The target is cold shock protein CspA from Rhizobium meliloti.

Target sequence: MNSGTVKWFNSTKGFGFIQPDDGATDVFVHASAVERAGMRSLVEGQKVTYDIVRDTKSGKSSADNLRAA

Starting antibody Fv, numbered sequentially along each chain: VH: QVQLQQSGPRLVRPSQTLSLTCAISGDSISRQYGVWSWIRQSPSRGLEWLGRTIYYRDFYNDYAVSVKSRITVNPDTSRNQFTLQLNSVTPEDTALYYCARLLDADSDDGYVDADYWGQGTLVTVSS VL: QSALTQPASVSGSPGQSITISCTGTSSFPIDKGSLNWYQQHPDKAPKVLLYEASKRPSGVSSRFSGSKSGNTASLTISGLQAEDQADYHCSSRGGREFHVFGGGTKLTVL

Every structure and outcome described here is a model's prediction, not an experimental measurement.

## Variant 1: heavy 52

What does heavy Arg52→Tyr, in CDR-H2, do to the starting design?

Prediction: It is expected to weaken binding, so the starting design remains the incumbent, the best so far. The arginine hydrogen-bonds to the backbone of target Lys13 and Gly14. A rigid ring may be unable to replace these bonds, but the variant cannot be placed reliably enough to tell.

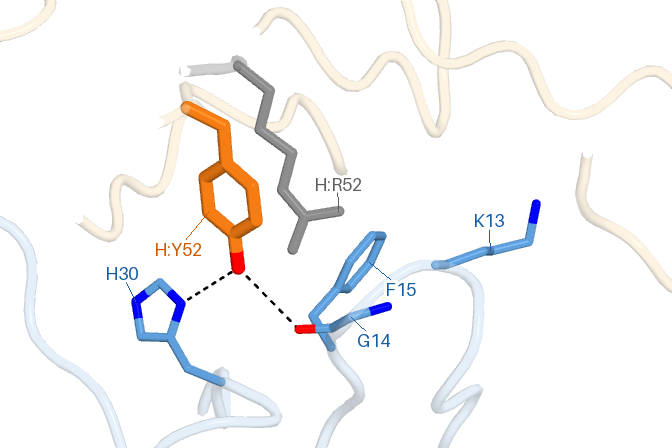
Heavy Arg52→Tyr, with the old side chain gray, the new one orange, and target Lys13, Gly14, Phe15 and His30 blue. These views use one predicted model apiece and draw its polar contacts as dashes; the text counts only contacts that most of the models share.

## Variant 2: heavy 111

How does heavy Tyr111→Asp, in CDR-H3, fare?

Prediction: The calculation favors it, and it becomes the incumbent. Neither side chain keeps contact with the target, so the benefit is presumably indirect. Elsewhere, heavy Tyr33, Val35 and Tyr56 settle against target Phe17, Lys13 and Asp26, respectively, while light Arg96 gives up its salt bridge to target Glu35.

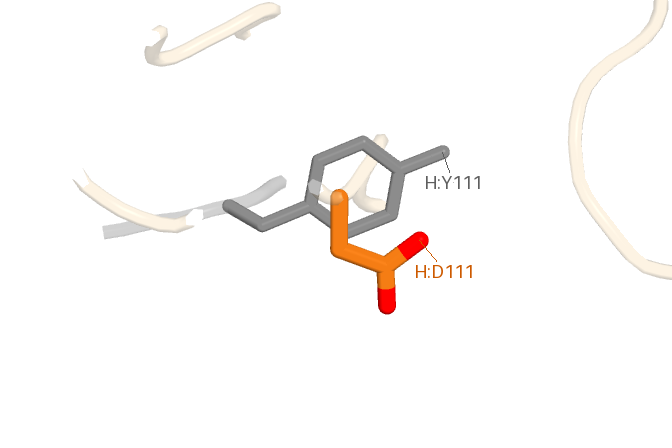
Heavy Tyr111→Asp, with the old binder overlaid on the new pose and no target residue near enough to draw.

## Variant 3: heavy 102

What happens when heavy Leu102→Asp adds a negative charge to CDR-H3?

Prediction: The variant is probably inferior by the score, and the incumbent stays. Neither residue engages the target consistently. Heavy Tyr56 loses its hydrogen bond to target Asp26, but heavy Tyr33 gains one to target Trp8, so the contacts offer no clear explanation.

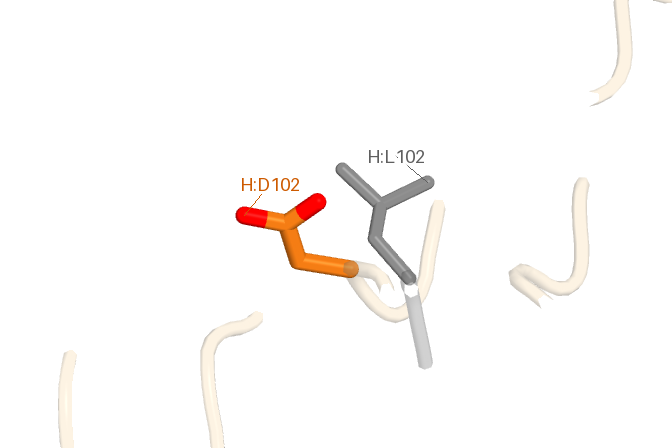
Heavy Leu102→Asp, with no target residue close enough to show.

## Variant 4: heavy 33 and 57

What comes of pairing heavy Tyr33→Leu in CDR-H1 with heavy Arg57→Lys in CDR-H2?

Prediction: The pair is predicted to weaken binding and is dropped. Lysine preserves the salt bridge to target Asp26. Leucine still lies against target Trp8 and Phe15 but no longer reaches Phe17, and heavy Tyr56 loses its hydrogen bonds to target Lys7 and Asp26. Thinner coverage of the target's aromatic rings may matter, though this variant cannot separate the mutations.

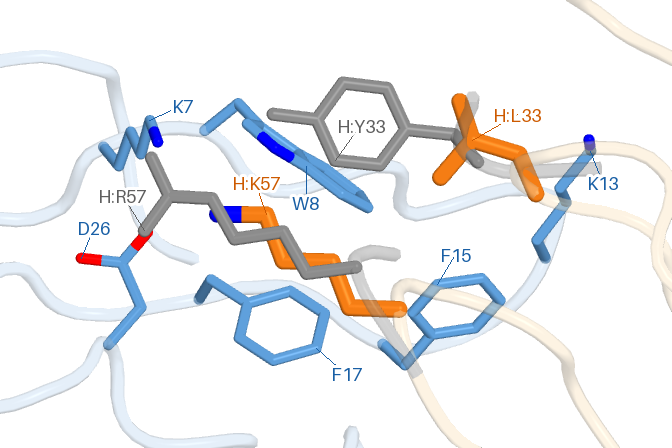
Heavy Tyr33→Leu and Arg57→Lys, with target Lys7, Trp8, Lys13, Phe15, Phe17 and Asp26.

## Variant 5: heavy 59 and 104

How does the design respond to heavy Phe59→Leu in CDR-H2 plus heavy Asp104→Gln in CDR-H3?

Prediction: It is expected to be a weaker binder, and neither mutation is kept. The backbone hydrogen bond between heavy Phe59 and target Lys60 gives way to a glancing contact. Neutral glutamine offers target Lys13 a hydrogen bond where aspartate supplies packing and a salt bridge. Heavy Asp106 picks up a salt bridge to that lysine, but apparently does not make up for the losses.

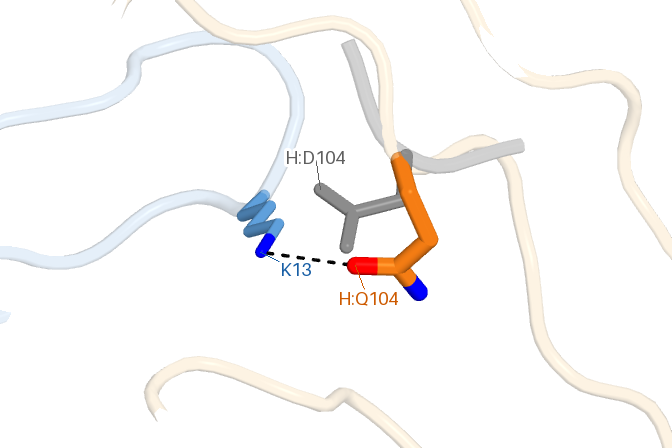
Heavy Asp104→Gln beside target Lys13.

## Variant 6: heavy 33

What does heavy Tyr33→Leu do on its own?

Prediction: This variant is predicted to bind more weakly than the incumbent and is set aside. Tyrosine rests against target Trp8, Phe15 and Phe17, and its broad ring plausibly fits that aromatic cluster better than a branched aliphatic group. The variant's pose is too uncertain to confirm this.

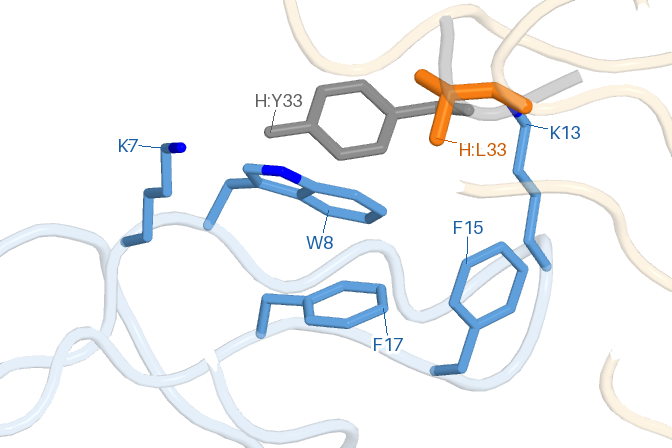
Heavy Tyr33→Leu among target Lys7, Trp8, Lys13, Phe15 and Phe17.

## Variant 7: light 28 and 98

What follows from light Phe28→Asp in CDR-L1 together with light Phe98→Tyr in CDR-L3?

Prediction: Together they are predicted to strengthen binding, and both enter the incumbent. Light Tyr98 leans on target His30, whereas the incumbent's phenylalanine has no lasting contact. Light position 28 has no regular partner on the target either way, and heavy Asp106 gains a hydrogen bond to target Asn10. The new ring contact is a plausible contributor, but neither mutation is tested alone.

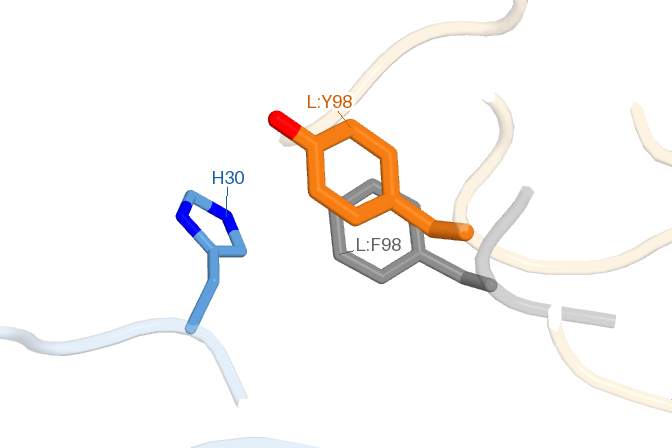
Light Phe98→Tyr beside target His30.

## Variant 8: heavy 57

Does heavy Arg57→Asn help or hurt?

Prediction: The calculation disfavors it, so arginine stays. Arginine sits near the like charge of target Lys7 but forms a salt bridge with target Asp26. The shorter, neutral asparagine holds on to neither, suggesting that the attraction is worth more than relief from the repulsion.

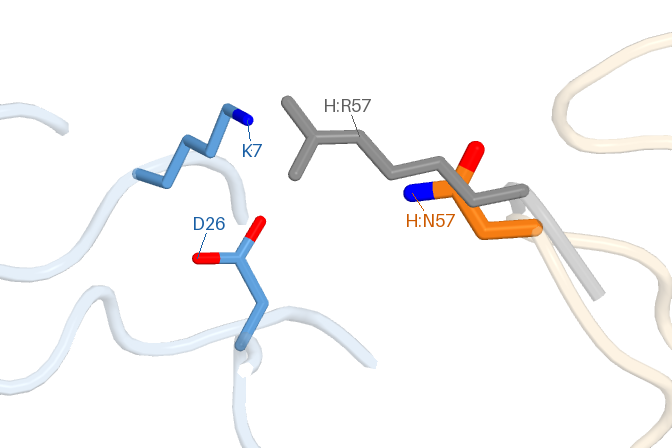
Heavy Arg57→Asn with target Lys7 and Asp26.

## Variant 9: heavy 33 and light 34

What if heavy Tyr33→Leu comes with light Ser34→Ala, in CDR-L1?

Prediction: A far weaker binder is expected, and the incumbent stands. Leucine meets target Trp8, Lys13 and Phe15 but again misses Phe17, while heavy Tyr56 loses its hold on target Asp26. Light position 34 only grazes the target, at Thr12 before and Ser11 after. Leucine is already disfavored alone, but the contacts do not clearly explain the size of this drop.

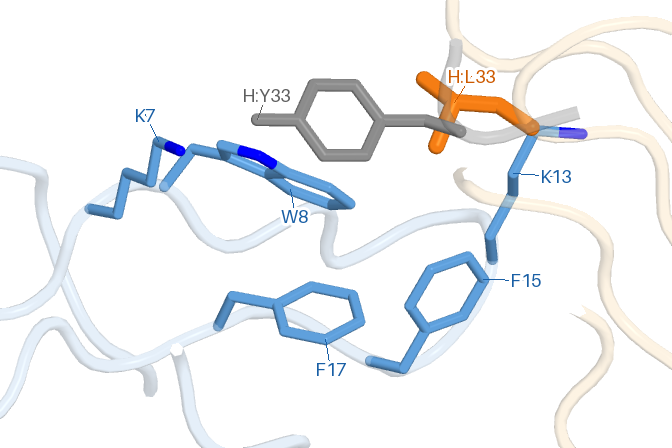
Heavy Tyr33→Leu with target Lys7, Trp8, Lys13, Phe15 and Phe17.

## Variant 10: heavy 105

What is the effect of adding a hydroxyl to CDR-H3 through heavy Ala105→Ser?

Prediction: The variant is superior by the score and takes over as incumbent. Neither alanine nor serine has a stable target contact. Light Glu52 now nestles against target Thr12, while heavy Asp106 loses its hydrogen bond to target Asn10. A shift in the loop is possible, but no direct cause is evident.

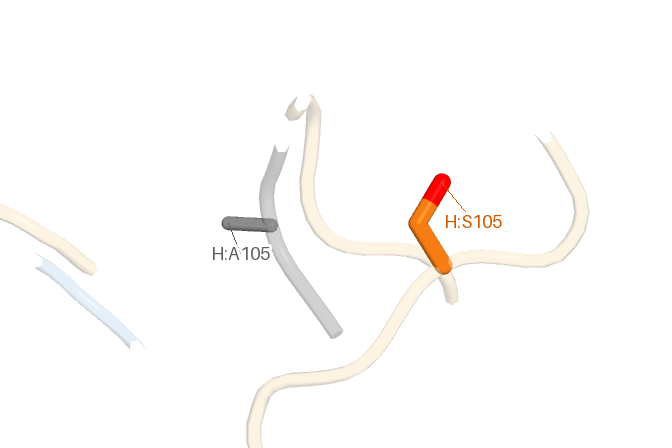
Heavy Ala105→Ser, with the old binder superimposed on the new pose and no target residue within drawing range.

## Variant 11: heavy 54

How does a ring fare in CDR-H2, with heavy Ile54→Phe?

Prediction: Binding is predicted to weaken, so isoleucine is retained. Both side chains press against target Phe15 and Phe28, so the ring finds no new partner. Meanwhile heavy Tyr33 loses contact with target Phe15, and light Glu52 its packing against target Thr12. The extra bulk may disturb the surrounding fit.

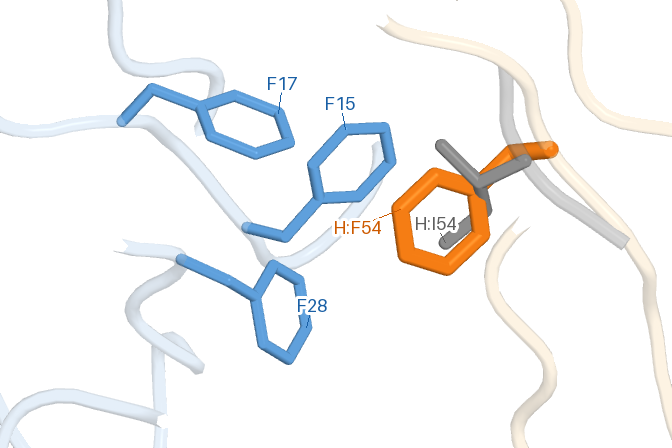
Heavy Ile54→Phe with target Phe15, Phe17 and Phe28.

## Variant 12: heavy 52

What does the charge reversal heavy Arg52→Glu bring?

Prediction: It is strongly disfavored by the calculation and is discarded. The incumbent's arginine hydrogen-bonds to the backbone of target Lys13, and the variant yields no dependable pose. Since tyrosine also does worse here, the site seems to need arginine's long reach and ability to donate hydrogen bonds.

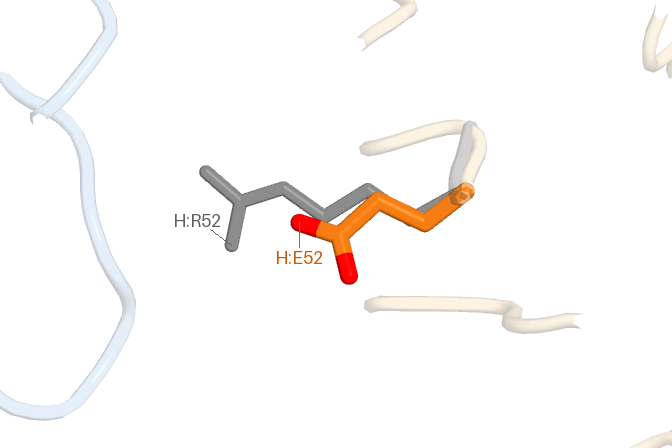
Heavy Arg52→Glu, with the old binder overlaid on the new pose and no target residue near enough to appear.

## Variant 13: heavy 60 and light 93

Where do heavy Tyr60→Gly in CDR-H2 and light Arg93→Trp in CDR-L3 leave the design?

Prediction: It is predicted to bind much more weakly, and neither mutation carries forward. Glycine removes the ring that covers target Phe17, Phe28 and Lys60, leaving only a faint touch on the lysine. Tryptophan lies against target Lys13, Gly14 and Ala31 but forfeits arginine's salt bridge to target Glu35. Either loss could be costly, and their shares are unknown.

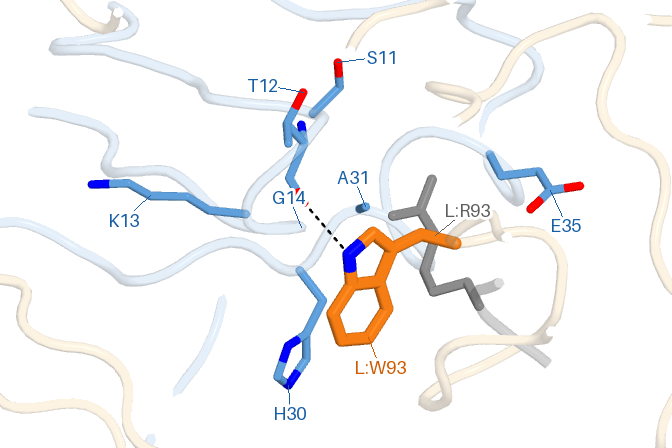
Light Arg93→Trp with target Ser11, Thr12, Lys13, Gly14, His30, Ala31 and Glu35.

## Variant 14: heavy 56

How does heavy Tyr56→Asp, in CDR-H2, compare with the incumbent?

Prediction: It is far inferior by the score, so tyrosine remains. Tyrosine sits against target Phe17 and Asp26 and hydrogen-bonds to the latter. Aspartate still touches target Phe17 but puts a negative charge beside target Asp26, probably turning an attraction into a repulsion.

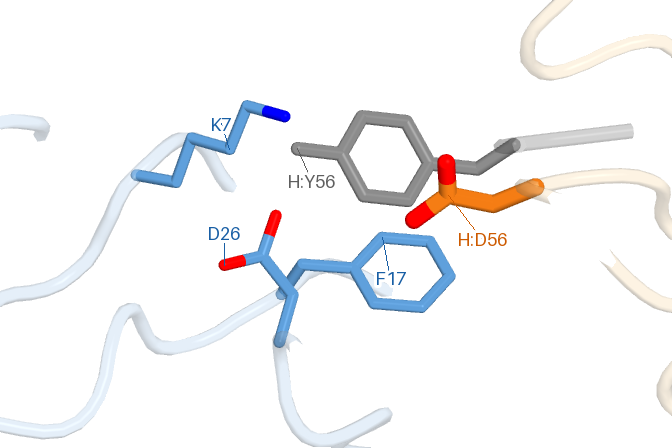
Heavy Tyr56→Asp with target Lys7, Phe17 and Asp26.

## Variant 15: heavy 103

What changes with heavy Leu103→Gln, in CDR-H3?

Prediction: Computed binding is essentially unchanged, and the incumbent is kept. Glutamine gives up leucine's contact with target Thr12, while heavy Asp106 gains a hydrogen bond to that threonine and light Glu52 loses one. The gains and losses may roughly cancel.

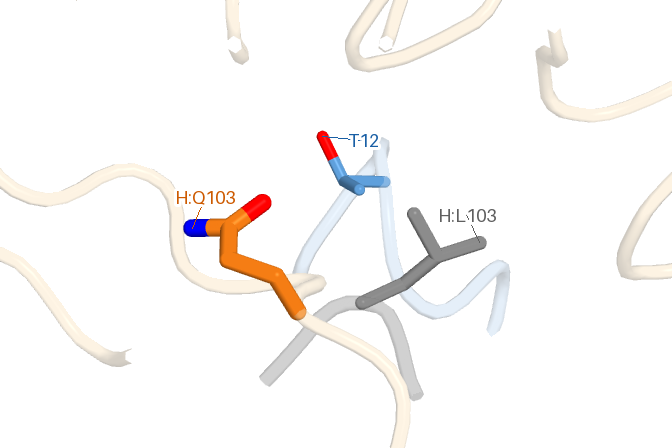
Heavy Leu103→Gln beside target Thr12.

## The resulting design

The best design overall carries heavy Ala105→Ser and Tyr111→Asp with light Phe28→Asp and Phe98→Tyr. It is predicted to bind far more tightly than the starting design.

Final sequences: VH: QVQLQQSGPRLVRPSQTLSLTCAISGDSISRQYGVWSWIRQSPSRGLEWLGRTIYYRDFYNDYAVSVKSRITVNPDTSRNQFTLQLNSVTPEDTALYYCARLLDSDSDDGDVDADYWGQGTLVTVSS VL: QSALTQPASVSGSPGQSITISCTGTSSDPIDKGSLNWYQQHPDKAPKVLLYEASKRPSGVSSRFSGSKSGNTASLTISGLQAEDQADYHCSSRGGREYHVFGGGTKLTVL

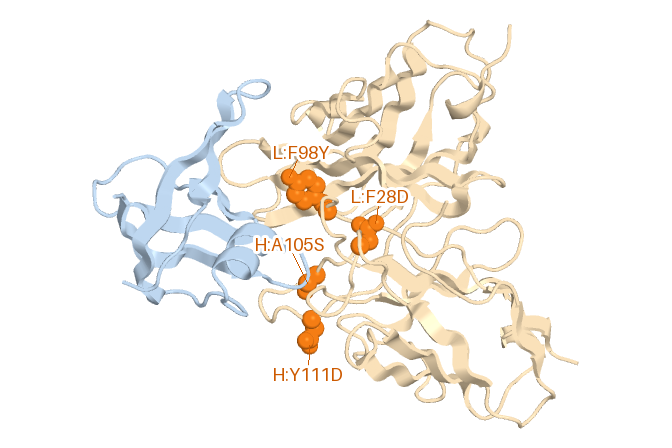
The whole final complex, with the target pale blue, the binder pale orange and side chains that differ from the start as orange spheres.

## What this target wants

The predictions favor covering target Trp8, Phe15, Phe17 and Phe28 with tyrosines at heavy 33, 56 and 60 and a compact hydrophobic isoleucine at heavy 54. Around that patch they favor complementary polar groups: heavy Arg52 for the backbone of target Lys13, heavy Asp104 for that lysine's charge, heavy Arg57 for target Asp26 and light Arg93 for target Glu35. Light Tyr98 adds a ring against target His30. The evidence for heavy 60 and 104 and light 93 and 98 comes only from paired mutations.

The calculations advise against leucine at heavy 33, tyrosine or glutamate at heavy 52, phenylalanine at heavy 54, an acid at heavy 56 and loss of the positive charge at heavy 57. The predicted gains come from leaving this core intact and placing more polar side chains outside it, although heavy positions 102 and 103 show that added polarity does not help everywhere.